The target was a TIGR03067 domain-containing protein from Rhodanobacter.

Target sequence: MPHTHDTFAADASARDLAALQGTWEQVDFEENGVANPPDIHGAPGAITVIRGQHFEVRTIEGGLLLEGSFEIDASATPKAITWTDSMGSDAGKPLPAIYTLDGDRFVFIASDEGMPRPQVFRTTQGQTMRSFVRK

Starting minibinder sequence: MSKRERLEELLEEAERALERVEELPLSNASARRGFFIAYNMTRLMVEEGLGDLDITIEYAERALAAFERLVEAEEAAQ

Co-folded model of the target and the binder:
């Protein structure tokens, strides 16, 4: 089958989407240029479940804390992910982000709605970076 | 005050904080998401007993403190 640019982009995103499926535990947090700030919540005891293009943050017992959807573009540099919550005060607002996905480790850094997509994995004011390991 | 009573206070405080978020669009949506997660964790503990009581209290206290600092910074900038 002949390859095109669109075919390569779709293949890369499909591979990363498949790799994202499953259960993830947050292990690191950085916000506003500060790694693991003492007053910042990282949702201890919670897990993130990715199924399709849907995510859920849940307690270990299965209680729902947050859910929404995402879209990725693994052909972008850096690879792009856009999160949209389905609940809470920011429901429906796309949050532009970038990610790395490396076997059992997933990292993303997000800006606010309407702000430029991040270009590096280091937060400045208004940005949050979360790191996950596969469960 | 018992830990259960403290948690119920934290839930009331979190509910009031959520109302303020609707009235004051803060510049950090990801921090608001973190606070919303803490609110739901607290609510589930109060309503259904899901989670660890001590961890939930600590997380709720830290989340409210971080949120109030964000609100104060935003108000100071007005």
């Amino acid at each position: 089958m002949p390859h095109t640019h669109d075919t390569f982009a779709a293949d890369a995103s499909a591979r990363d989407l498949a790799a994202l499926q499953g259960t993830w535990e947050q292990v690191d947090f950085e916000e506003n240029g500060v790694a693991n700030p003492p007053d910042i919540h990282g949702a201890p005891g919670a897990i993130t479940v990715i199924r399709g293009q849907h995510f859920e943050v849940r307690t270990i017992e299965g209680g729902l804390l947050l859910e929404g959807s995402f879209e990725i573009d693994a052909s972008a540099t850096p690879k792009a992910i856009t999160w949209t919550d389905s609940m809470g005060s920011d429901a429906g607002k796309p949050l532009p982000a970038i990610y790395t996905l490396d076997g059992d480790r997933f990292v993303f850094i997000a800006s606010d709605e309407g702000m430029p997509r991040p270009q590096v994995f280091r937060t400045t004011q208004g940005q949050t970076m979360r790191s996950f390991v596969r469960k | 005050m018992s830990k259960r009573e403290r948690l119920e206070e934290l839930l009331e405080e979190a509910e009031r904080a959520l109302e303020r978020v609707e009235e004051l669009p803060l510049s950090n949506a990801s921090a608001r998401r973190g606070f919303f997660i803490a609110y739901n964790m607290t609510r589930l503990m109060v309503e259904e007993g899901l989670g660890d009581l001590d961890i939930t209290i600590e997380y709720a206290e830290r989340a409210l403190a971080a949120f109030e600092r964000l609100v104060e910074a935003e108000e100071a900038a007005q």

All structures, and the effects of every replacement, were inferred from computational predictions rather than measured.

The first design, binder replacements R32→N + L44→A, ranked far lower than the starting sequence, which remained the working design. In the binder's second helix, R32 had formed a salt bridge with target D90, and L44 had rested on target G63. The replacements removed a charge and shortened a hydrophobic side chain, but the complex was too uncertain to reveal new contacts.

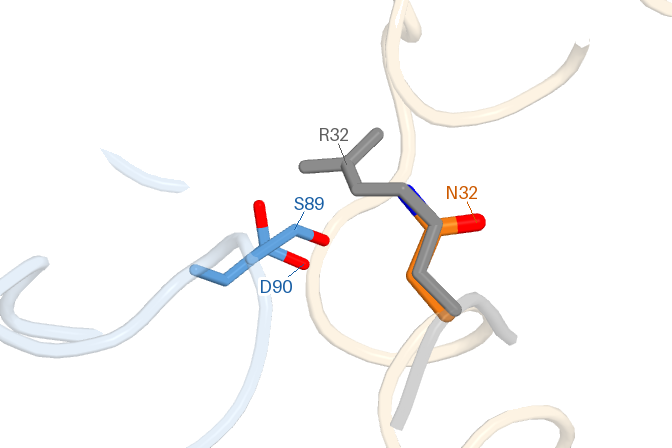
R32→N beside target S89 and D90, with the old side chain in gray, the new in orange and target residues in blue. Here and below, any dashes link polar atoms that lie close in one sampled model; the text counts only contacts that most of the models share.

M41→L + L44→M, in the same helix, was predicted to be strongly deleterious. L41 lay against target L65 as methionine had, and M44 reached L65 as well as G63. Binder G51 lost its backbone hydrogen bond to target E61, but the contacts otherwise offered little explanation.

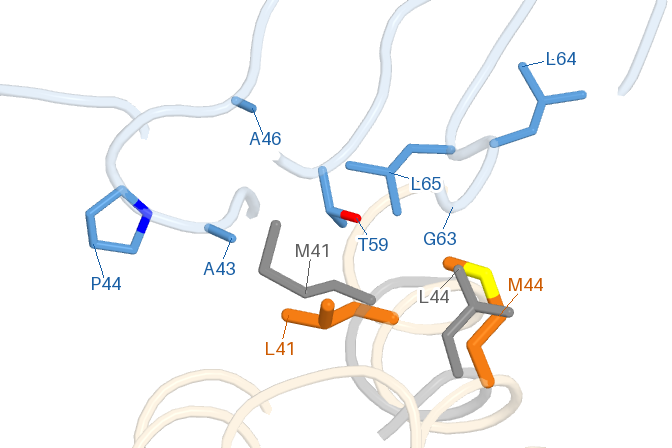
M41→L + L44→M near target P44, G63 and L65.

With R33→Y + R69→H, predicted affinity decreased sharply. Y33 lay against target L66 and R130 instead of pairing with D85, while H69, in the third helix, lost arginine's salt bridge to target D39. Binder G51 and Y59 also lost contacts. Removing positive partners for the target's aspartates was a plausible cause.

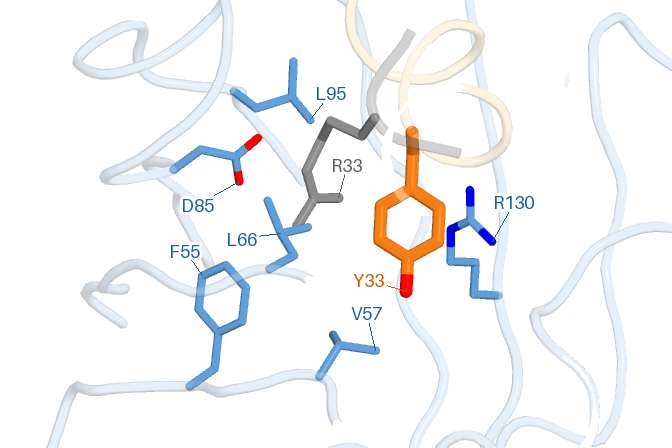
R33→Y among target L66, D85 and R130.

N28→D + F36→I greatly underperformed in silico. The loop residue N28 had hydrogen-bonded to target N32 and, through its backbone, D112, while F36 in the second helix had covered target L66, M87 and G88. The binder now sat differently, with D28 lacking a stable partner and I36 just grazing target A10.

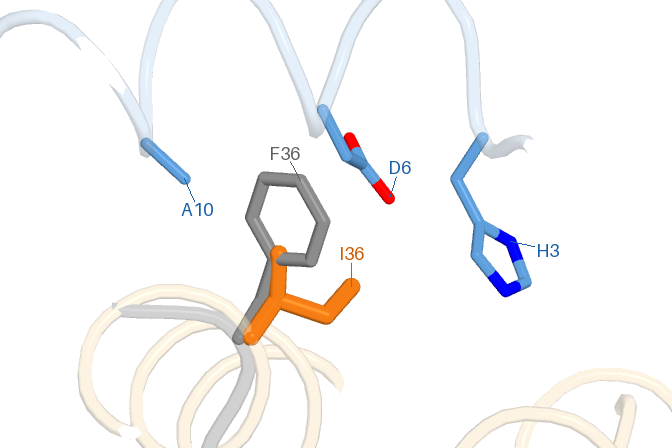
F36→I near target H3, D6 and A10, with the old binder superimposed on the new pose.

S30→Y + F36→Q was predicted to be very harmful. In the second helix, Y30 traded serine's hydrogen bond to target T128 for broader packing that included L95, F108 and A110. The polar Q36 retained target G88 but lost L66 and M87, a hydrophobic loss that may have outweighed any gain.

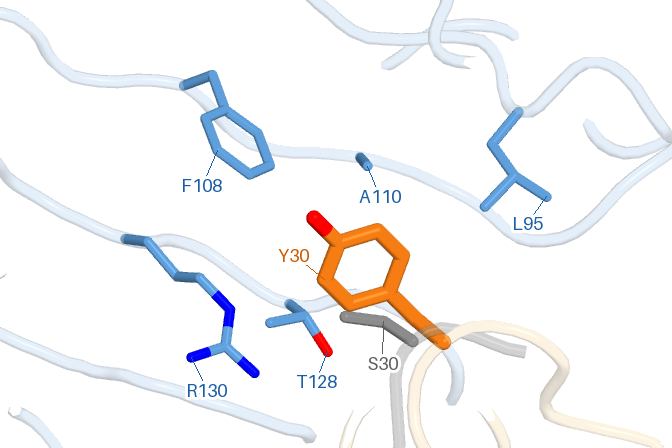
S30→Y among target L95, F108, A110, T128 and R130.

The design carrying N40→H + R62→Y ranked much lower. N40 had hydrogen-bonded to the backbone of target L65, which histidine scarcely reached. In the third helix, Y62 exchanged arginine's bond to the target P38 backbone for one to N36, and also met F29 and I40. These additions apparently could not make up for the lost bonds.

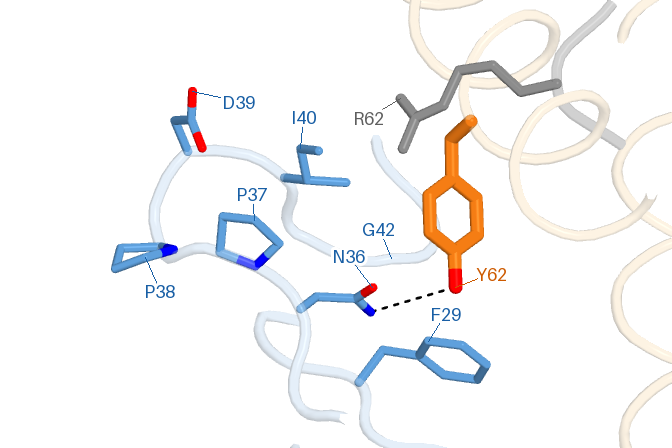
R62→Y near target F29, N36, P38 and I40.

S30→Q + G51→M decreased predicted affinity. Q30 touched target A110 and T128 without serine's hydrogen bond, and the loop residue M51 only brushed target E61, to which the glycine backbone had bonded. Either loss could have contributed.

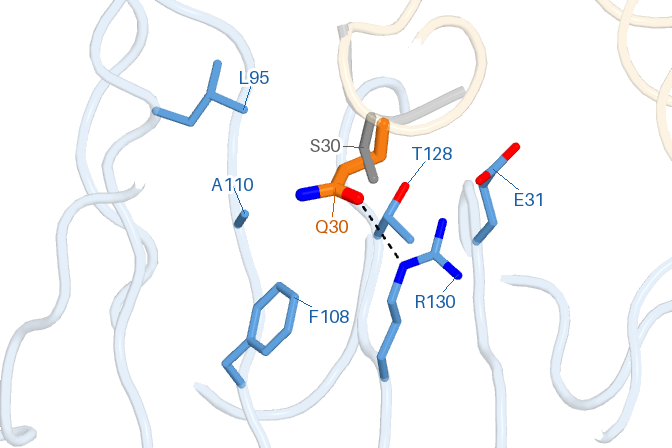
S30→Q beside target A110 and T128.

A31→V + F36→M was predicted to be highly deleterious. Position 31 remained marginal to the interface, whereas M36 gave up target L66, M87 and G88 for a glancing contact with L65. The flexible methionine seemed a poor substitute for the ring, although it was not tested alone.

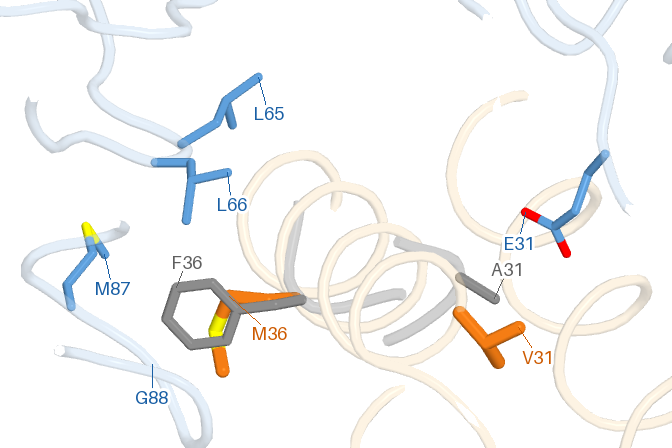
A31→V + F36→M with target E31, L65, L66, M87 and G88.

A29→L + L53→E was predicted to be beneficial and became the working design. Early in the second helix, L29 kept alanine's contact with target L95 and its backbone bond to D112 while extending to D90 and K93. Binder R33 also gained contact with target L95. Position 53, in the third helix, had no stable target partner before or after, so fuller packing by leucine was the likelier, though unproven, explanation.

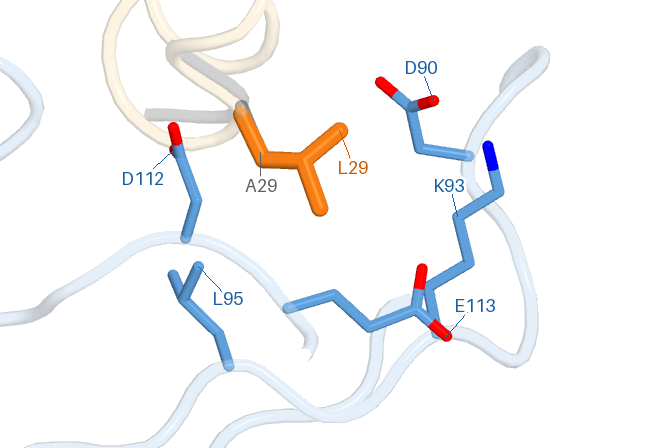
A29→L among target D90, K93, L95 and D112.

R32→Q + R33→K ranked far below this new working design. Q32 hydrogen-bonded to target S89 in place of the D90 salt bridge. K33 still paired with target D85, but its packing shifted from D85 and L95 to L66. Retaining that charge pair was thus insufficient, even with a new hydrogen bond from binder S30 to target E31.

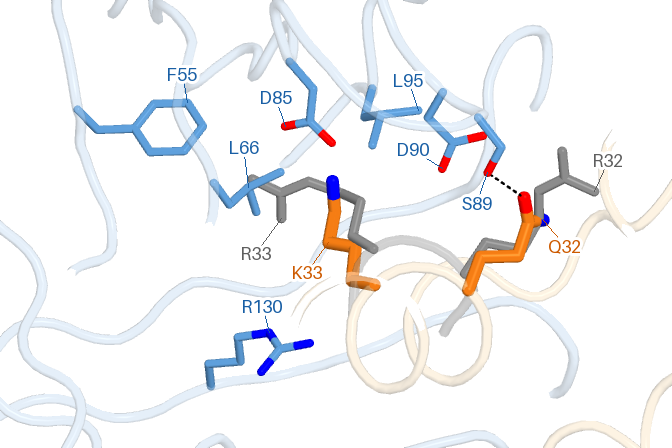
R32→Q + R33→K near target L66, D85, S89, D90 and L95.

L29→P + F36→W caused a large decrease in predicted affinity. Proline, which has no amide hydrogen, still touched target D112 but lost the backbone bond to it, along with leucine's packing. W36 bonded to the target L65 backbone but left L66. Binder S30 and R33 also lost interactions, suggesting a disturbance along the helix.

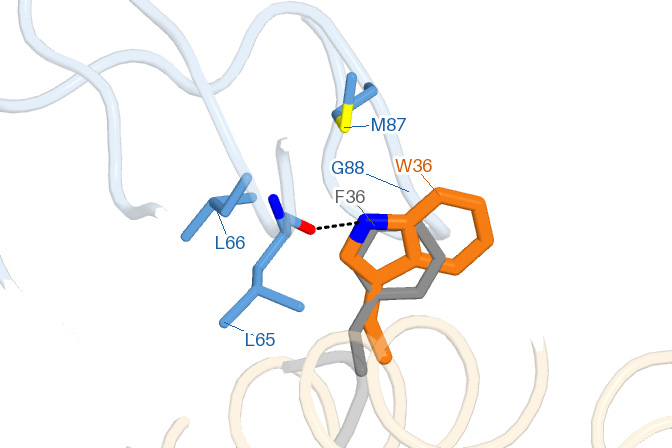
F36→W beside target L65, L66, M87 and G88.

G34→A + L44→I underperformed in silico. In the second helix, G34 had only skimmed target R130, whereas A34 met target H41; I44 kept leucine's contact with target G63. These contacts did not explain the decline.

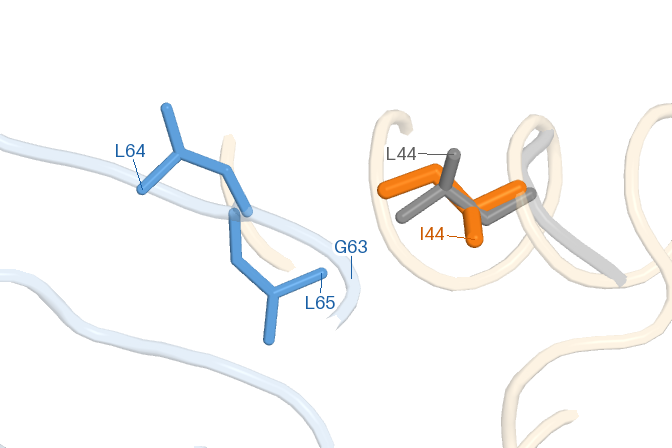
L44→I beside target G63, L64 and L65.

I37→V + L50→I ranked higher and was carried forward. The smaller V37 preserved the second helix's contact with target L65 and L66. In the loop, I50 settled against target T59 and E61, where leucine had only grazed E61 and G63. Both positions stayed hydrophobic, so a better fit of shape may have been responsible.

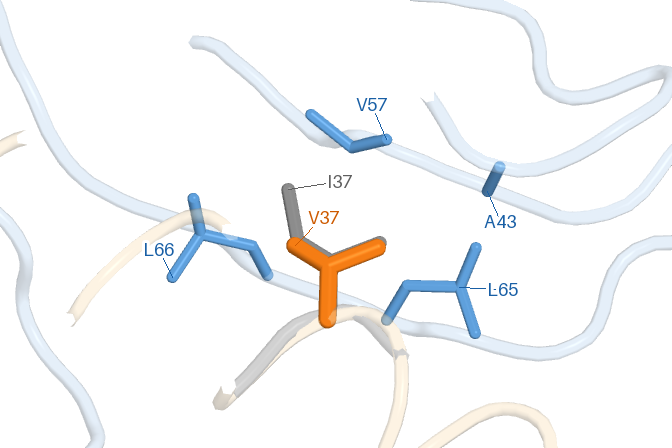
I37→V among target A43, V57, L65 and L66.

F36→W + G51→E was predicted to be severely harmful. W36 held only target G88, losing L66 and M87, and E51 put a negative charge against target E61, which glycine had hardly touched. The salt bridge from binder R69 to target D39 also disappeared. Excess bulk and charge repulsion were both plausible causes.

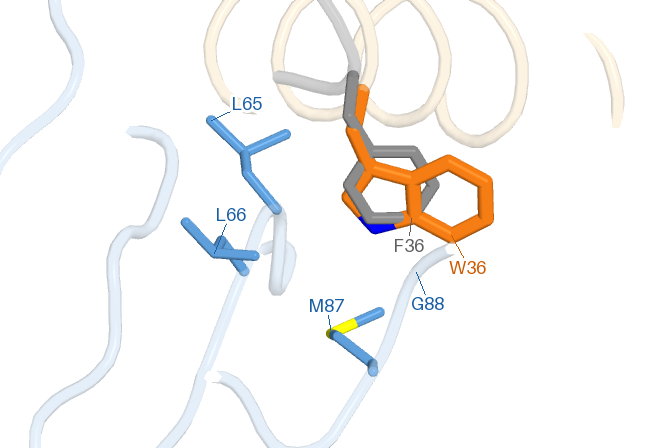
F36→W with target L65, L66, M87 and G88.

With A31→E + M41→F, predicted affinity increased, and both replacements entered the working design. M41 had by then rested only on target P44, whereas F41 spanned A43, P44, T59 and L65, a largely nonpolar patch suited to an aromatic ring. Binder E31, replacing a marginal alanine, hydrogen-bonded to target N32 despite lying near the like-charged target E31. Together these gains seemed to outweigh the loss of binder N28's backbone bond to target D112.

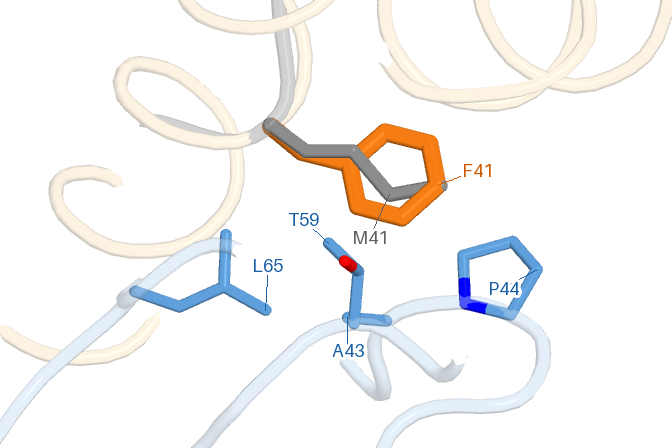
M41→F among target A43, P44, T59 and L65.

F36→I + A66→V was predicted to be neutral and was not retained. I36 kept target L66 and M87 but lost G88. In the third helix, A66 had only brushed target D39, whereas V66 met target I40, as did binder F35, Y59 and A63. These additions may have offset the smaller side chain at 36 and the loss of binder R69's salt bridge.

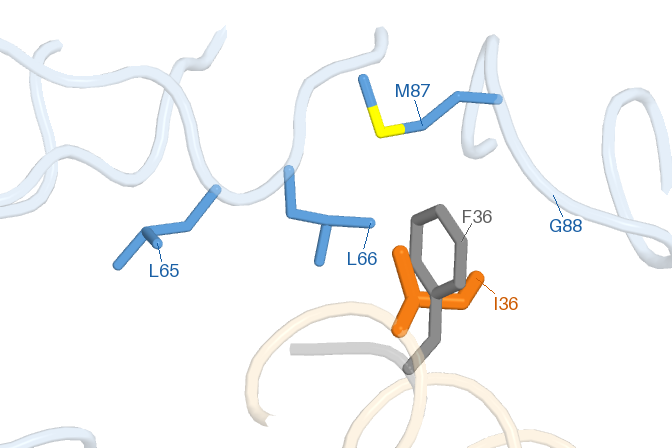
F36→I beside target L65, L66, M87 and G88.

S27→T + R32→E ranked lower than the working design. The loop position 27 remained at the fringe of target D112. E32 hydrogen-bonded to target S89 but turned the attraction to D90 into a repulsion, the more likely source of the decline.

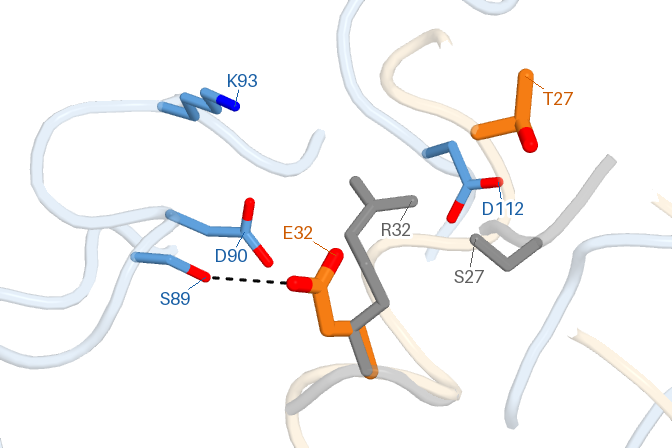
S27→T + R32→E near target S89, D90, K93 and D112.

The best design overall combined A29→L + L53→E, I37→V + L50→I and A31→E + M41→F. It far outperformed the starting sequence in silico, and its interface was predicted with confidence.

Final sequence: MSKRERLEELLEEAERALERVEELPLSNLSERRGFFVAYNFTRLMVEEGIGDEDITIEYAERALAAFERLVEAEEAAQ

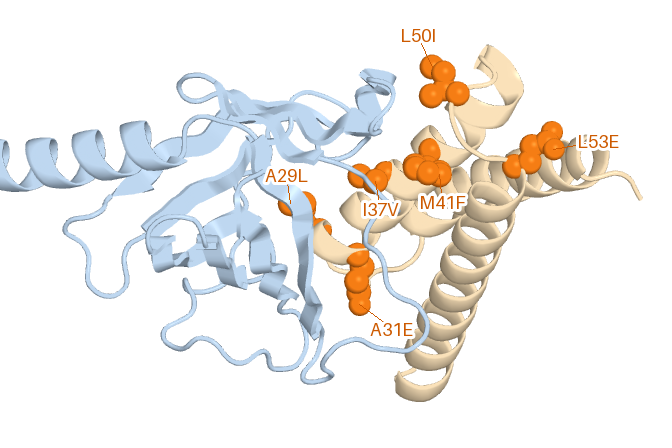
The final complex, with the target in pale blue, the binder in pale orange and side chains that differ from the start as orange spheres.

Because replacements came in pairs, preferences at single positions remained inferences. The predictions favored a second helix with a well-fitted hydrophobic face: leucine at 29 against target K93 and L95, valine at 37 against L65 and L66, and phenylalanine at 41 across A43, P44, T59 and L65. Binder position 36 appeared to need a hydrophobic side chain reaching both target L66 and M87, as phenylalanine did and isoleucine did in one pairing. Beyond that helix, binder I50 lay against target E61, and binder I55 and Y59 against target P44.

Around this core, the predictions favored arginines at 32 and 33 opposite target D90 and D85, asparagine at 40 bonded to the target L65 backbone, and retention of the small polar binder residues N28 and S30; glutamate at 31 was accommodated beside target N32. They disfavored designs that removed either of those arginines, enlarged position 30, replaced binder L44 or G51, introduced proline at 29, or placed glutamine, methionine or tryptophan at 36.